The target is a chytrid fungal protein annotated as containing a CHCH-CHCH-like Cx9C domain of the IMS import disulfide relay system; this sequence may be a single domain of it. The binding site spreads over several helices and adjoining loops, mixing hydrophobic and charged side chains.

Target sequence: MESALEEVAKHCHVQLMFYTQCVEKNPTNWETVCAKEKNAVTKCAEENVESLRQVKRRCADQIKTYQKCLEDNPSEPSTCVNALRALYECHNAVATESGQGA

Starting nanobody (VHH): QVQLVESGGGLVQAGASLRLSCAASGSTLGSFIRVFGWYRQAPGKQRELVAAIFIDLGSTNYADSVKGRFTISRDRAKNMVYLQMNSLKPEDTAVYYCNFRGSGYIVDYQSWGQGTQVTVSS

The predicted pose of the binder on its target:
């Protein structure tokens, strides 16, 4: 995952800079206020980093399960810890397969 | 999943100092942005941000009521975040919570600690 984020920083520097500046100005509510900036970083990352595209595709079920759990438990996101762990394990497995040196 | 454990709270006299510690464990990797914060909640009041440190930028943010008195810092090697609280006032009495927020590629993270009580007597 670190190597994928290094590629994002390399290829998507401008988008990442705008996103980080927005987050810094909105420390408690950036998920709402900075959604546009995050979308730009995410789009650039998908365009330039294949391992991240693979995570979105191969871990789709885990992503859906976690999101559904959060929707069902809006006041207690800690209820969703098992779904998050499954997503994290999938994310790391895909990143390891894709991100190991070439 | 980031797990947070606070320590360092207690009862002190006005004018004293305390240092709060937050031990972070689990994964904090895979995020574009990572922010540790200290929040506090006094009885009958809403939880408020006290200080934040933006790990990837190295910058900090403070509530006006604590500027010049409180300092947030990080020990990267130990995965610890600290809040140095100097010149404590009775108004600083609250439960203090460590918070982590990460903005990842698809998944955002948020974790809260259990809280540690700080009581400042006059």
């Amino acid at each position: 995952m670190e190597s994928a984020l290094e590629e994002v920083a390399k290829h998507c520097h401008v988008q990442l800079m705008f996103y980080t500046q927005c987050v810094e100005k909105n420390p408690t509510n950036w998920e709402t206020v900075c959604a546009k900036e995050k979308n730009a970083v995410t789009k650039c990352a998908e365009e330039n980093v294949e391992s991240l595209r693979q995570v979105k595709r191969r871990c789709a079920d885990q992503i859906k399960t976690y999101q559904k759990c959060l929707e069902d438990n809006p006041s207690e996101p800690s209820t969703c810890v098992n779904a998050l762990r499954a997503l994290y394990e999938c994310h790391n497995a895909v990143a390891t397969e894709s991100g190991q040196g070439a | 999943q980031v797990q947070l454990v606070e320590s360092g709270g207690g009862l002190v006299q006005a004018g004293a100092s305390l240092r709060l510690s937050c031990a972070a464990s689990g994964s904090t990797l895979g995020s574009f942005i990572r922010v540790f914060g200290w929040y506090r909640q006094a009885p009958g009041k809403q939880r408020e941000l006290v200080a934040a440190i933006f790990i990837d930028l190295g910058s900090t943010n403070y509530a006006d009521s604590v500027k010049g008195r409180f300092t947030i810092s990080r020990d990267r090697a130990k995965n610890m975040v600290y809040l140095q609280m100097n010149s404590l006032k009775p108004e600083d009495t609250a439960v203090y919570y460590c918070n982590f927020r990460g903005s990842g590629y698809i998944v955002d993270y948020q974790s809260w600690g259990q809280g540690t009580q700080v009581t400042v007597s006059s």

Numbering runs sequentially along each chain, with no antibody scheme. All structures and binding effects here are model predictions, and none is an experimental finding.

At the start, the binder's CDR1 lies against target Y19, V23 and W30, its CDR2 meets target E24, and its CDR3 runs from target E31 and K38 across to I63 and Y66. Each mutant is built on the template, the best design so far, and compared with it. Mutations are always in the binder.

## Mutant 1: I106Q

I106, in CDR3, rests against target V55 and I63. Our model estimates that I106Q greatly diminishes binding. The mutant has no reliable docked position, so its contacts cannot be read. A polar amide is probably a poor partner for these aliphatic residues, since it would give up water without gaining hydrogen bonds.

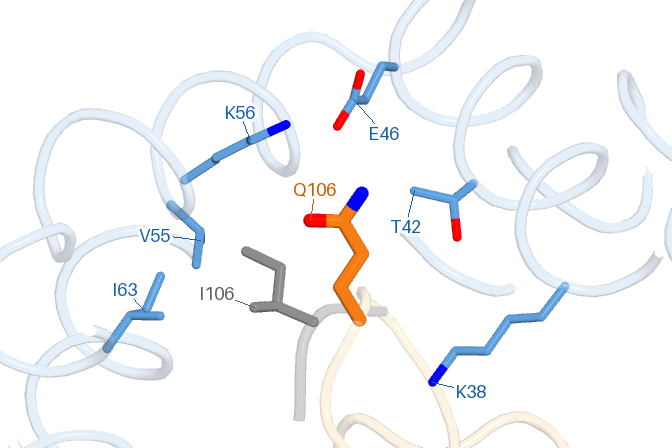
I106Q laid onto the template's pose near target V55 and I63, with the old side chain gray, the new one orange and target residues blue. Dashes in these pictures mark polar contacts in a single prediction; the text goes by what most predictions agree on, which may be fewer bonds.

## Mutant 2: F54T

F54, in CDR2, touches target V23 and E24. Per the model, binding after F54T moves neither up nor down. Threonine keeps both partners, adds target P27 and hydrogen-bonds to E24, while neighboring contacts reshuffle. The new polar contact may offset the lost ring surface. The template keeps F54.

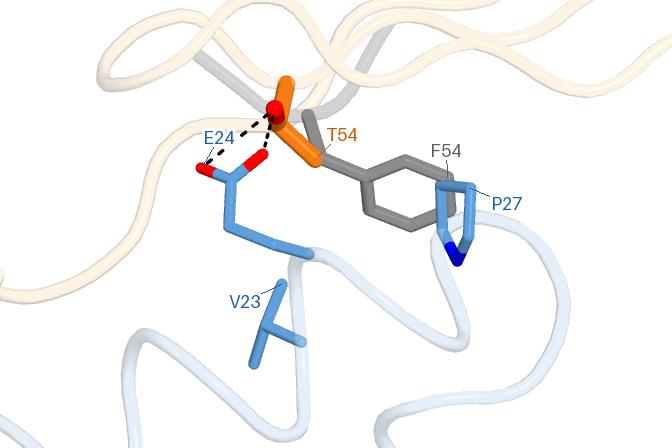
F54T beside target V23, E24 and P27, with the old binder laid onto the new pose.

## Mutant 3: V35Y and R101A

V35, in CDR1, touches target W30. R101, in CDR3, lies against target T28 and W30, hydrogen-bonds to the backbone of P27 and T28, and forms a salt bridge with E31. Together, V35Y and R101A are predicted to weaken binding severely. The model cannot place this mutant with confidence. Tyrosine may crowd W30 while alanine removes the polar network, but the effects cannot be separated.

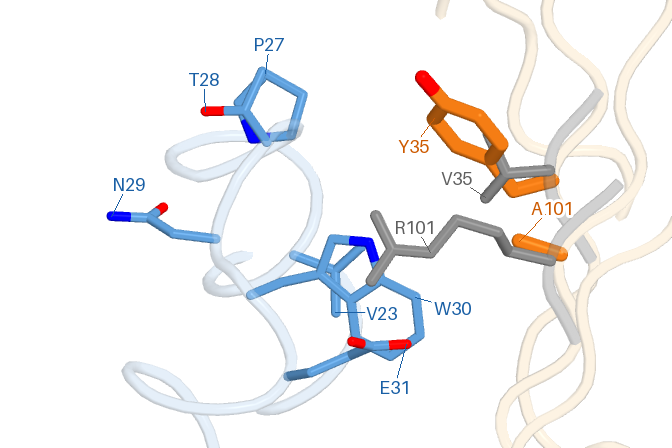
V35Y and R101A near target P27, T28, W30 and E31.

## Mutant 4: L29F

L29, in CDR1, has no consistent contact with the target. In the calculations, L29F appears to boost binding. Phenylalanine reaches target M1, L84, L87, Y88 and H91, although binder Y105 lets go of target T42 and E46. The larger, flat ring likely covers a mostly hydrophobic patch that leucine leaves unused. This mutant becomes the template.

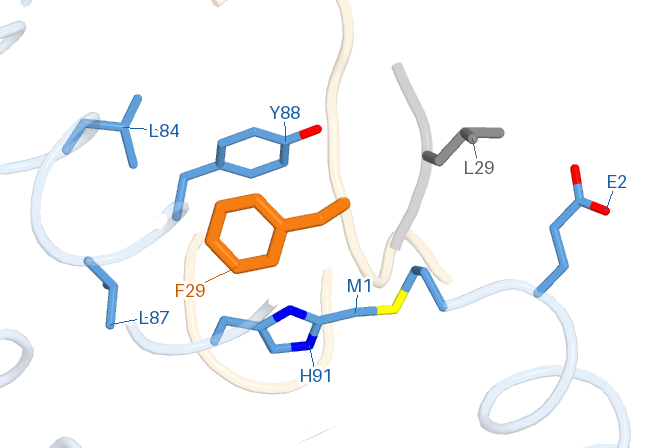
L29F among target M1, L84, L87, Y88 and H91.

## Mutant 5: I33V

I33, in CDR1, sits against target T20 and V23. Our model estimates that I33V leaves binding about the same. Valine retains both and also touches target Y19. Either branched hydrophobic side chain seems sufficient for this helix face. I33 stays.

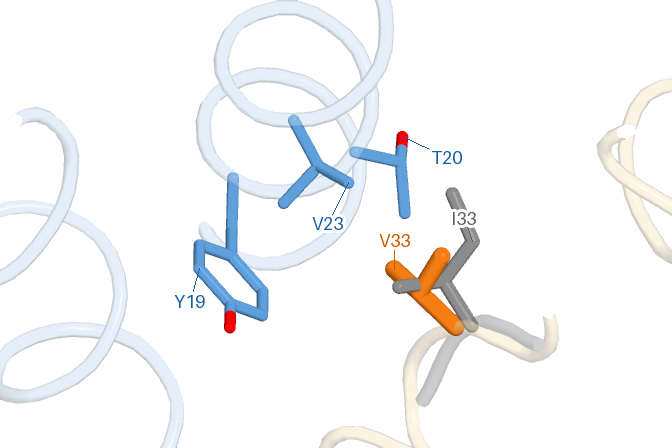
I33V beside target Y19, T20 and V23.

## Mutant 6: S103G

S103, in CDR3, nestles against target Y19 and hydrogen-bonds to both Y19 and K38. Per the model, binding after S103G drops sharply. No dependable pose emerges. Glycine has no hydroxyl to offer and makes the backbone more flexible, so it plausibly removes an anchor and loosens the loop at once.

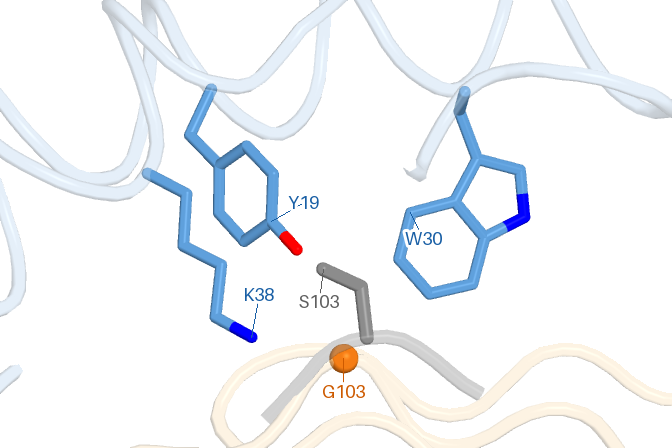
S103G near target Y19, W30 and K38.

## Mutant 7: R101N and S103Y

R101 engages the target's P27–T28 backbone, W30 and E31, while S103 bonds to target Y19 and K38. The pair R101N and S103Y is predicted to weaken binding greatly. The binder's placement becomes uncertain. Asparagine cannot form the salt bridge, and tyrosine may be too large for the serine's space; this mutant alone cannot apportion the loss.

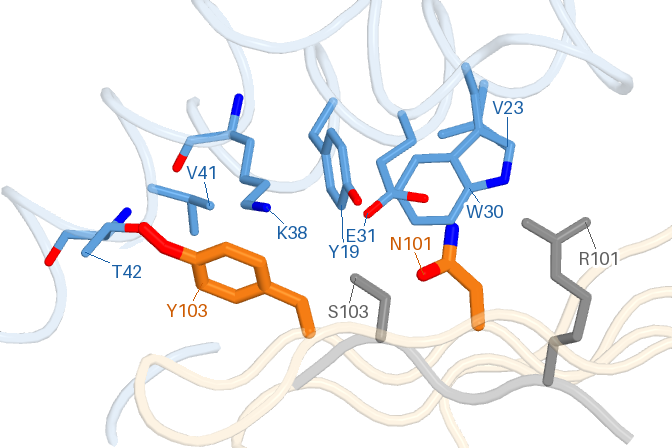
R101N and S103Y near target Y19, W30, E31 and K38.

## Mutant 8: R101E

R101 presents a positive charge to target E31, beside W30 and the P27–T28 backbone. In the calculations, R101E appears to compromise binding severely. The model finds no convincing arrangement for the complex. Glutamate would probably repel E31, and it cannot donate hydrogen bonds to backbone carbonyls.

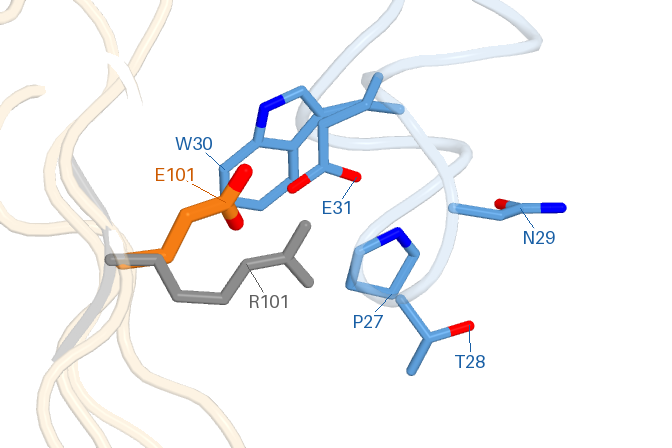
R101E laid onto the template's pose near target P27, T28, W30 and E31.

## Mutant 9: R101N

R101, with the same loop contacts and bridge to target E31, now changes to asparagine on its own. Our model estimates that R101N diminishes binding. N101 still touches target W30, but the hydrogen bonds and salt bridge vanish, and binder D108 sits near the like-charged E31. A neutral residue seems less costly here than an acidic one. The loss is also milder than in mutant 7, suggesting that S103Y does harm of its own there.

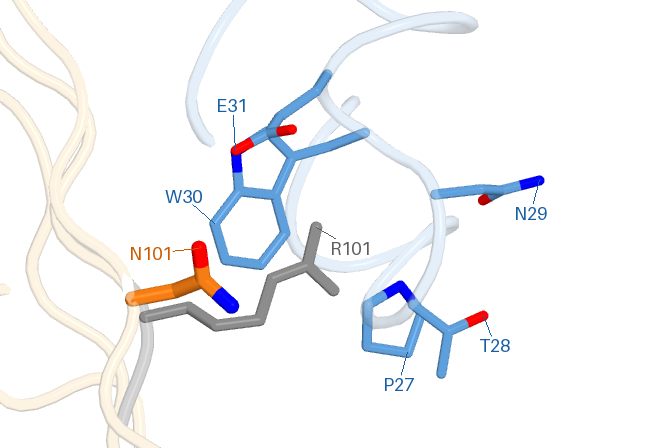
R101N beside target P27, T28, W30 and E31.

## Mutant 10: G104S

G104, in CDR3, hydrogen-bonds through its backbone to target K38. Per the model, binding after G104S moves downward. Serine keeps that bond, and nearby, target Y19 trades binder F32 for I33. These contacts do not clearly explain the loss; the loop may need a backbone shape that glycine adopts more easily.

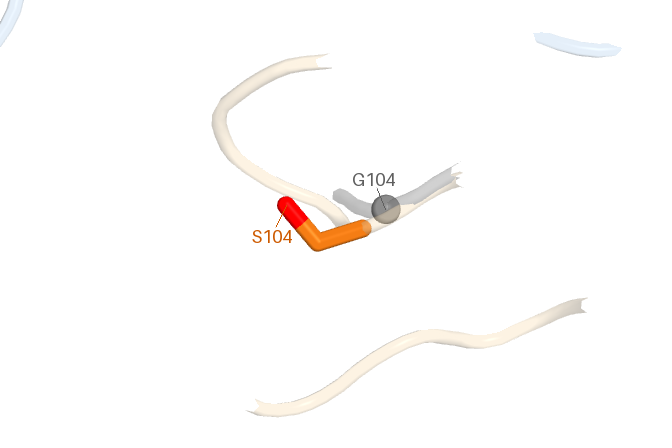
G104S, with no target residue close enough to be drawn.

## Mutant 11: F32Y and S59D

F32, in CDR1, sits among target V8, L16, Y19 and V41. S59, in CDR2, hydrogen-bonds to target E24. F32Y with S59D is predicted to weaken binding by a wide margin. Y32 remains in the pocket, touching target L5 in place of Y19, while D59 makes no lasting contact. A hydroxyl in nonpolar surroundings and an acid near E24 are both plausible costs, and either could dominate.

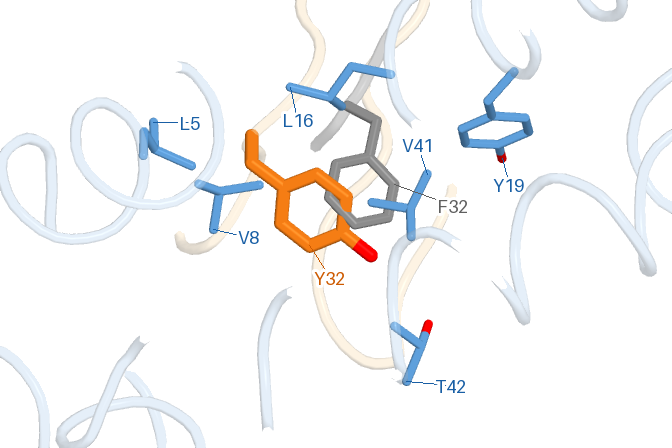
F32Y among target L5, V8, L16, Y19 and V41.

## Mutant 12: S27I and I106L

S27, in CDR1, only grazes target Y88, and I106 contacts target V55, I63 and L87. In the calculations, S27I with I106L appears roughly neutral. I27 settles against Y88, while L106 keeps I63 and exchanges its other partners for target K56. Set beside I106Q, this suggests that hydrophobicity matters more at 106 than exact shape, though the mutations could offset each other. Neither is kept.

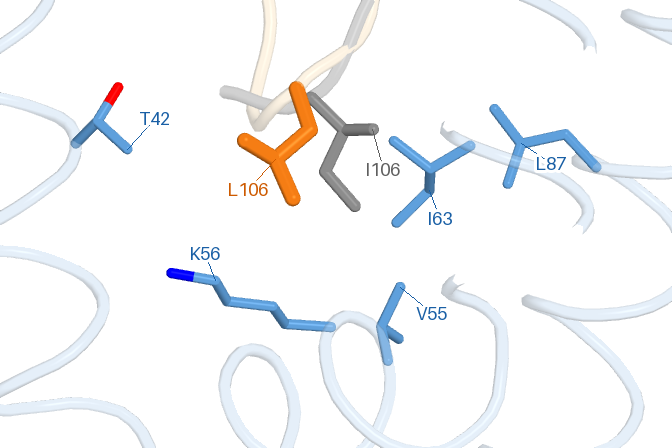
I106L near target V55, K56, I63 and L87.

## Mutant 13: G102S and Y105P

Both sites are in CDR3. G102 has no regular target partner, while Y105 touches target L52 and H91 and hydrogen-bonds to H91. Our model estimates that G102S with Y105P boosts binding.

S102 likewise has no regular partner. P105 keeps L52 and makes a backbone hydrogen bond to target K56, and binder I106 gains target M1 and L52. Binder G104 loses its bond to target K38, and R101 its bond to target T28. Replacing a glycine and introducing a proline could both stiffen the loop in a useful shape, so neither gets sole credit. Both join L29F in the template.

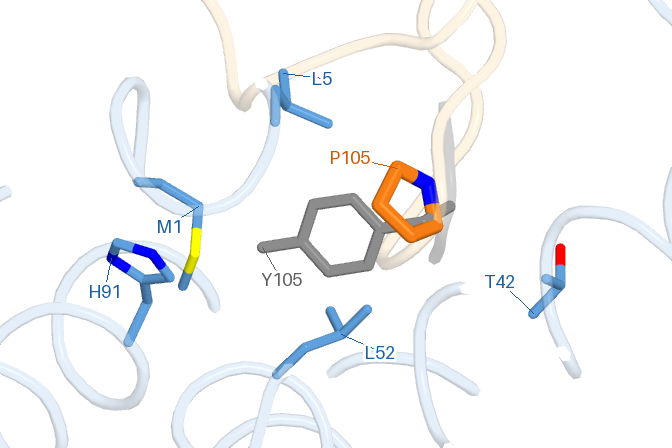
Y105P near target M1, L5, L52 and H91.

## Mutant 14: F32W and R101A

F32 occupies the pocket of target V8, L16, Y19 and V41. R101 touches target W30 and bonds to E31 and the P27 backbone. Per the model, binding after F32W and R101A moves downward. Tryptophan keeps the same pocket partners, whereas alanine merely brushes W30. The lost arginine contacts are a plausible cause, but strain from the larger ring cannot be excluded.

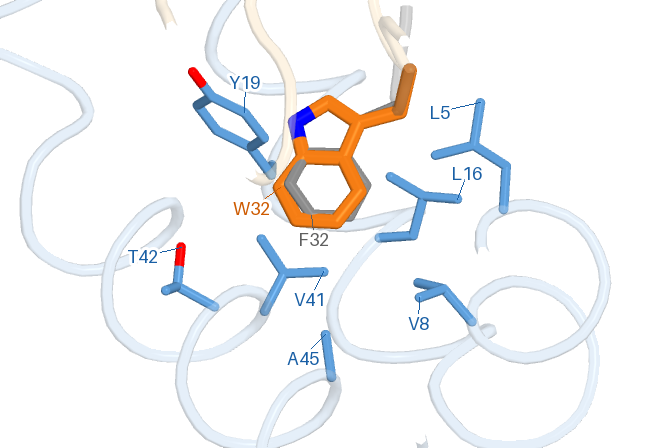
F32W among target V8, L16, Y19 and V41.

## Mutant 15: G30F

G30, in CDR1, lies just within reach of target L5. G30F has essentially no effect on predicted binding. The ring meets target A4, while binder I106 loses target M1. A small alanine probably offers too little surface to reward an added aromatic. The template keeps G30.

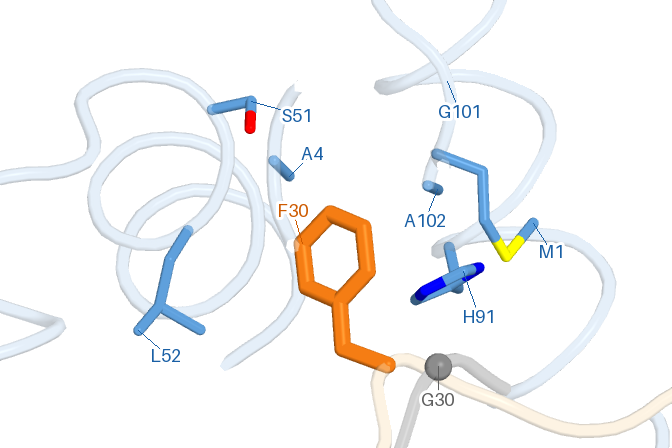
G30F near target M1, A4, L52 and H91.

## Mutant 16: S59K and R101V

S59 hydrogen-bonds to target E24, and R101 engages target P27, W30 and E31. In the calculations, S59K with R101V appears about neutral. K59 lies along E24 and hydrogen-bonds to its backbone. V101 retains only W30, which binder I33 and F54 now touch too. Arginine is therefore replaceable in this setting: added hydrophobic contact around W30, or lysine near the acidic E24, may compensate. The template is unchanged.

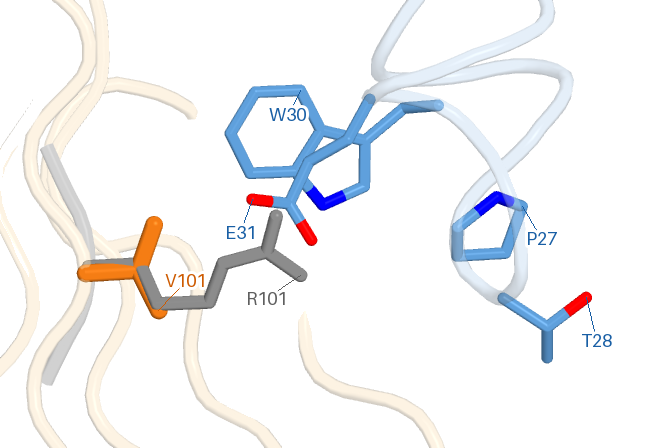
R101V beside target P27, T28, W30 and E31.

## Mutant 17: P105F and Y109S

P105 touches target L52 and bonds through its backbone to K56. Y109, also in CDR3, leans on target L84. Our model estimates that P105F with Y109S diminishes binding. F105 reaches target M1, L5 and L52 but loses the K56 bond, and binder I106 gives up M1 and L52. S109 only skims target L70. Losing proline's constraint may matter, although the serine could also contribute.

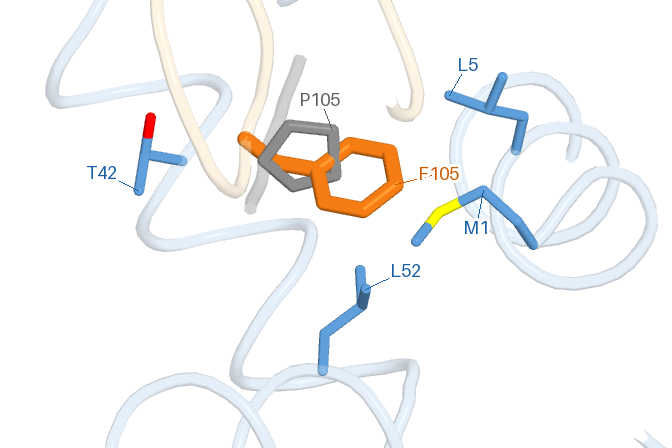
P105F near target M1, L5 and L52.

## Mutant 18: Y109A

Y109, resting on target L84, now changes alone, to alanine. Per the model, binding after Y109A moves upward. Alanine has only a faint contact with target L70, but binder Q1 gains target P77 and a backbone hydrogen bond to Y66, and binder F29 regains target M1. Removing the ring may let the binder's N terminus settle closer. This hints that P105F is the liability in mutant 17, though serine and alanine need not behave alike. Y109A is kept.

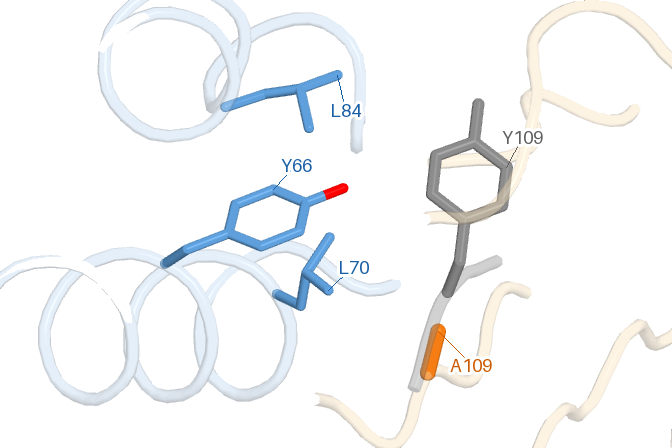
Y109A near target Y66, L70 and L84.

## The final design

The best design overall is mutant 18, carrying L29F, G102S, Y105P and Y109A. It is predicted to bind far better than the starting nanobody, and its interface is modelled with confidence.

Final sequence: QVQLVESGGGLVQAGASLRLSCAASGSTFGSFIRVFGWYRQAPGKQRELVAAIFIDLGSTNYADSVKGRFTISRDRAKNMVYLQMNSLKPEDTAVYYCNFRSSGPIVDAQSWGQGTQVTVSS

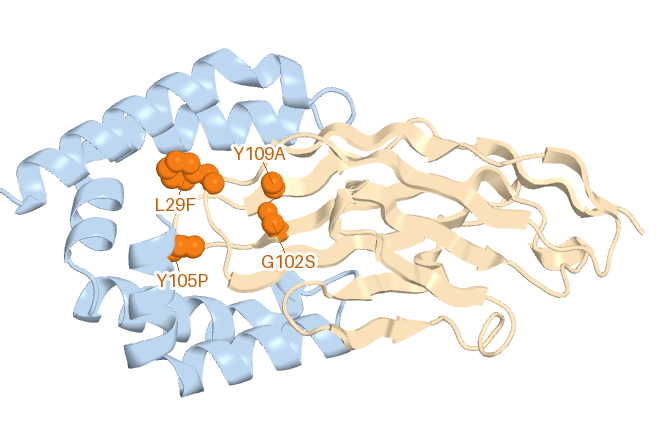
The final complex, with the target pale blue, the binder pale orange and the side chains that differ from the start as orange spheres.

## What this target wants from a binder

The predictions favor hydrophobic side chains at separate patches of the target. Phenylalanine at binder 29 covers target M1, L87, Y88 and H91, and phenylalanine at 32 fills the pocket of V8, L16, Y19 and V41. An aliphatic residue at 106 meets target I63, and either isoleucine or valine at 33 suits target T20 and V23.

The favored polar anchors are a small hydroxyl at binder 103 for target Y19 and K38, and arginine at 101 for target E31 and the adjacent loop backbone, although valine there holds level when paired with S59K. Binder S59 and D108, facing target E24 and K38, complete the modelled network. Within CDR3, the predictions prefer glycine at 104, serine at 102 together with proline at 105, and alanine over tyrosine at 109.

They argue against an acid at binder 101, glutamine at 106, and either removing or greatly enlarging the side chain at 103. An acid at 59, tyrosine at 35 and larger rings at 32 are suspect, but appear only in paired mutations. Extra bulk at 27 or 30 brings new contact without a clear predicted gain, so the predictions favor placing it where a broad hydrophobic patch can receive it.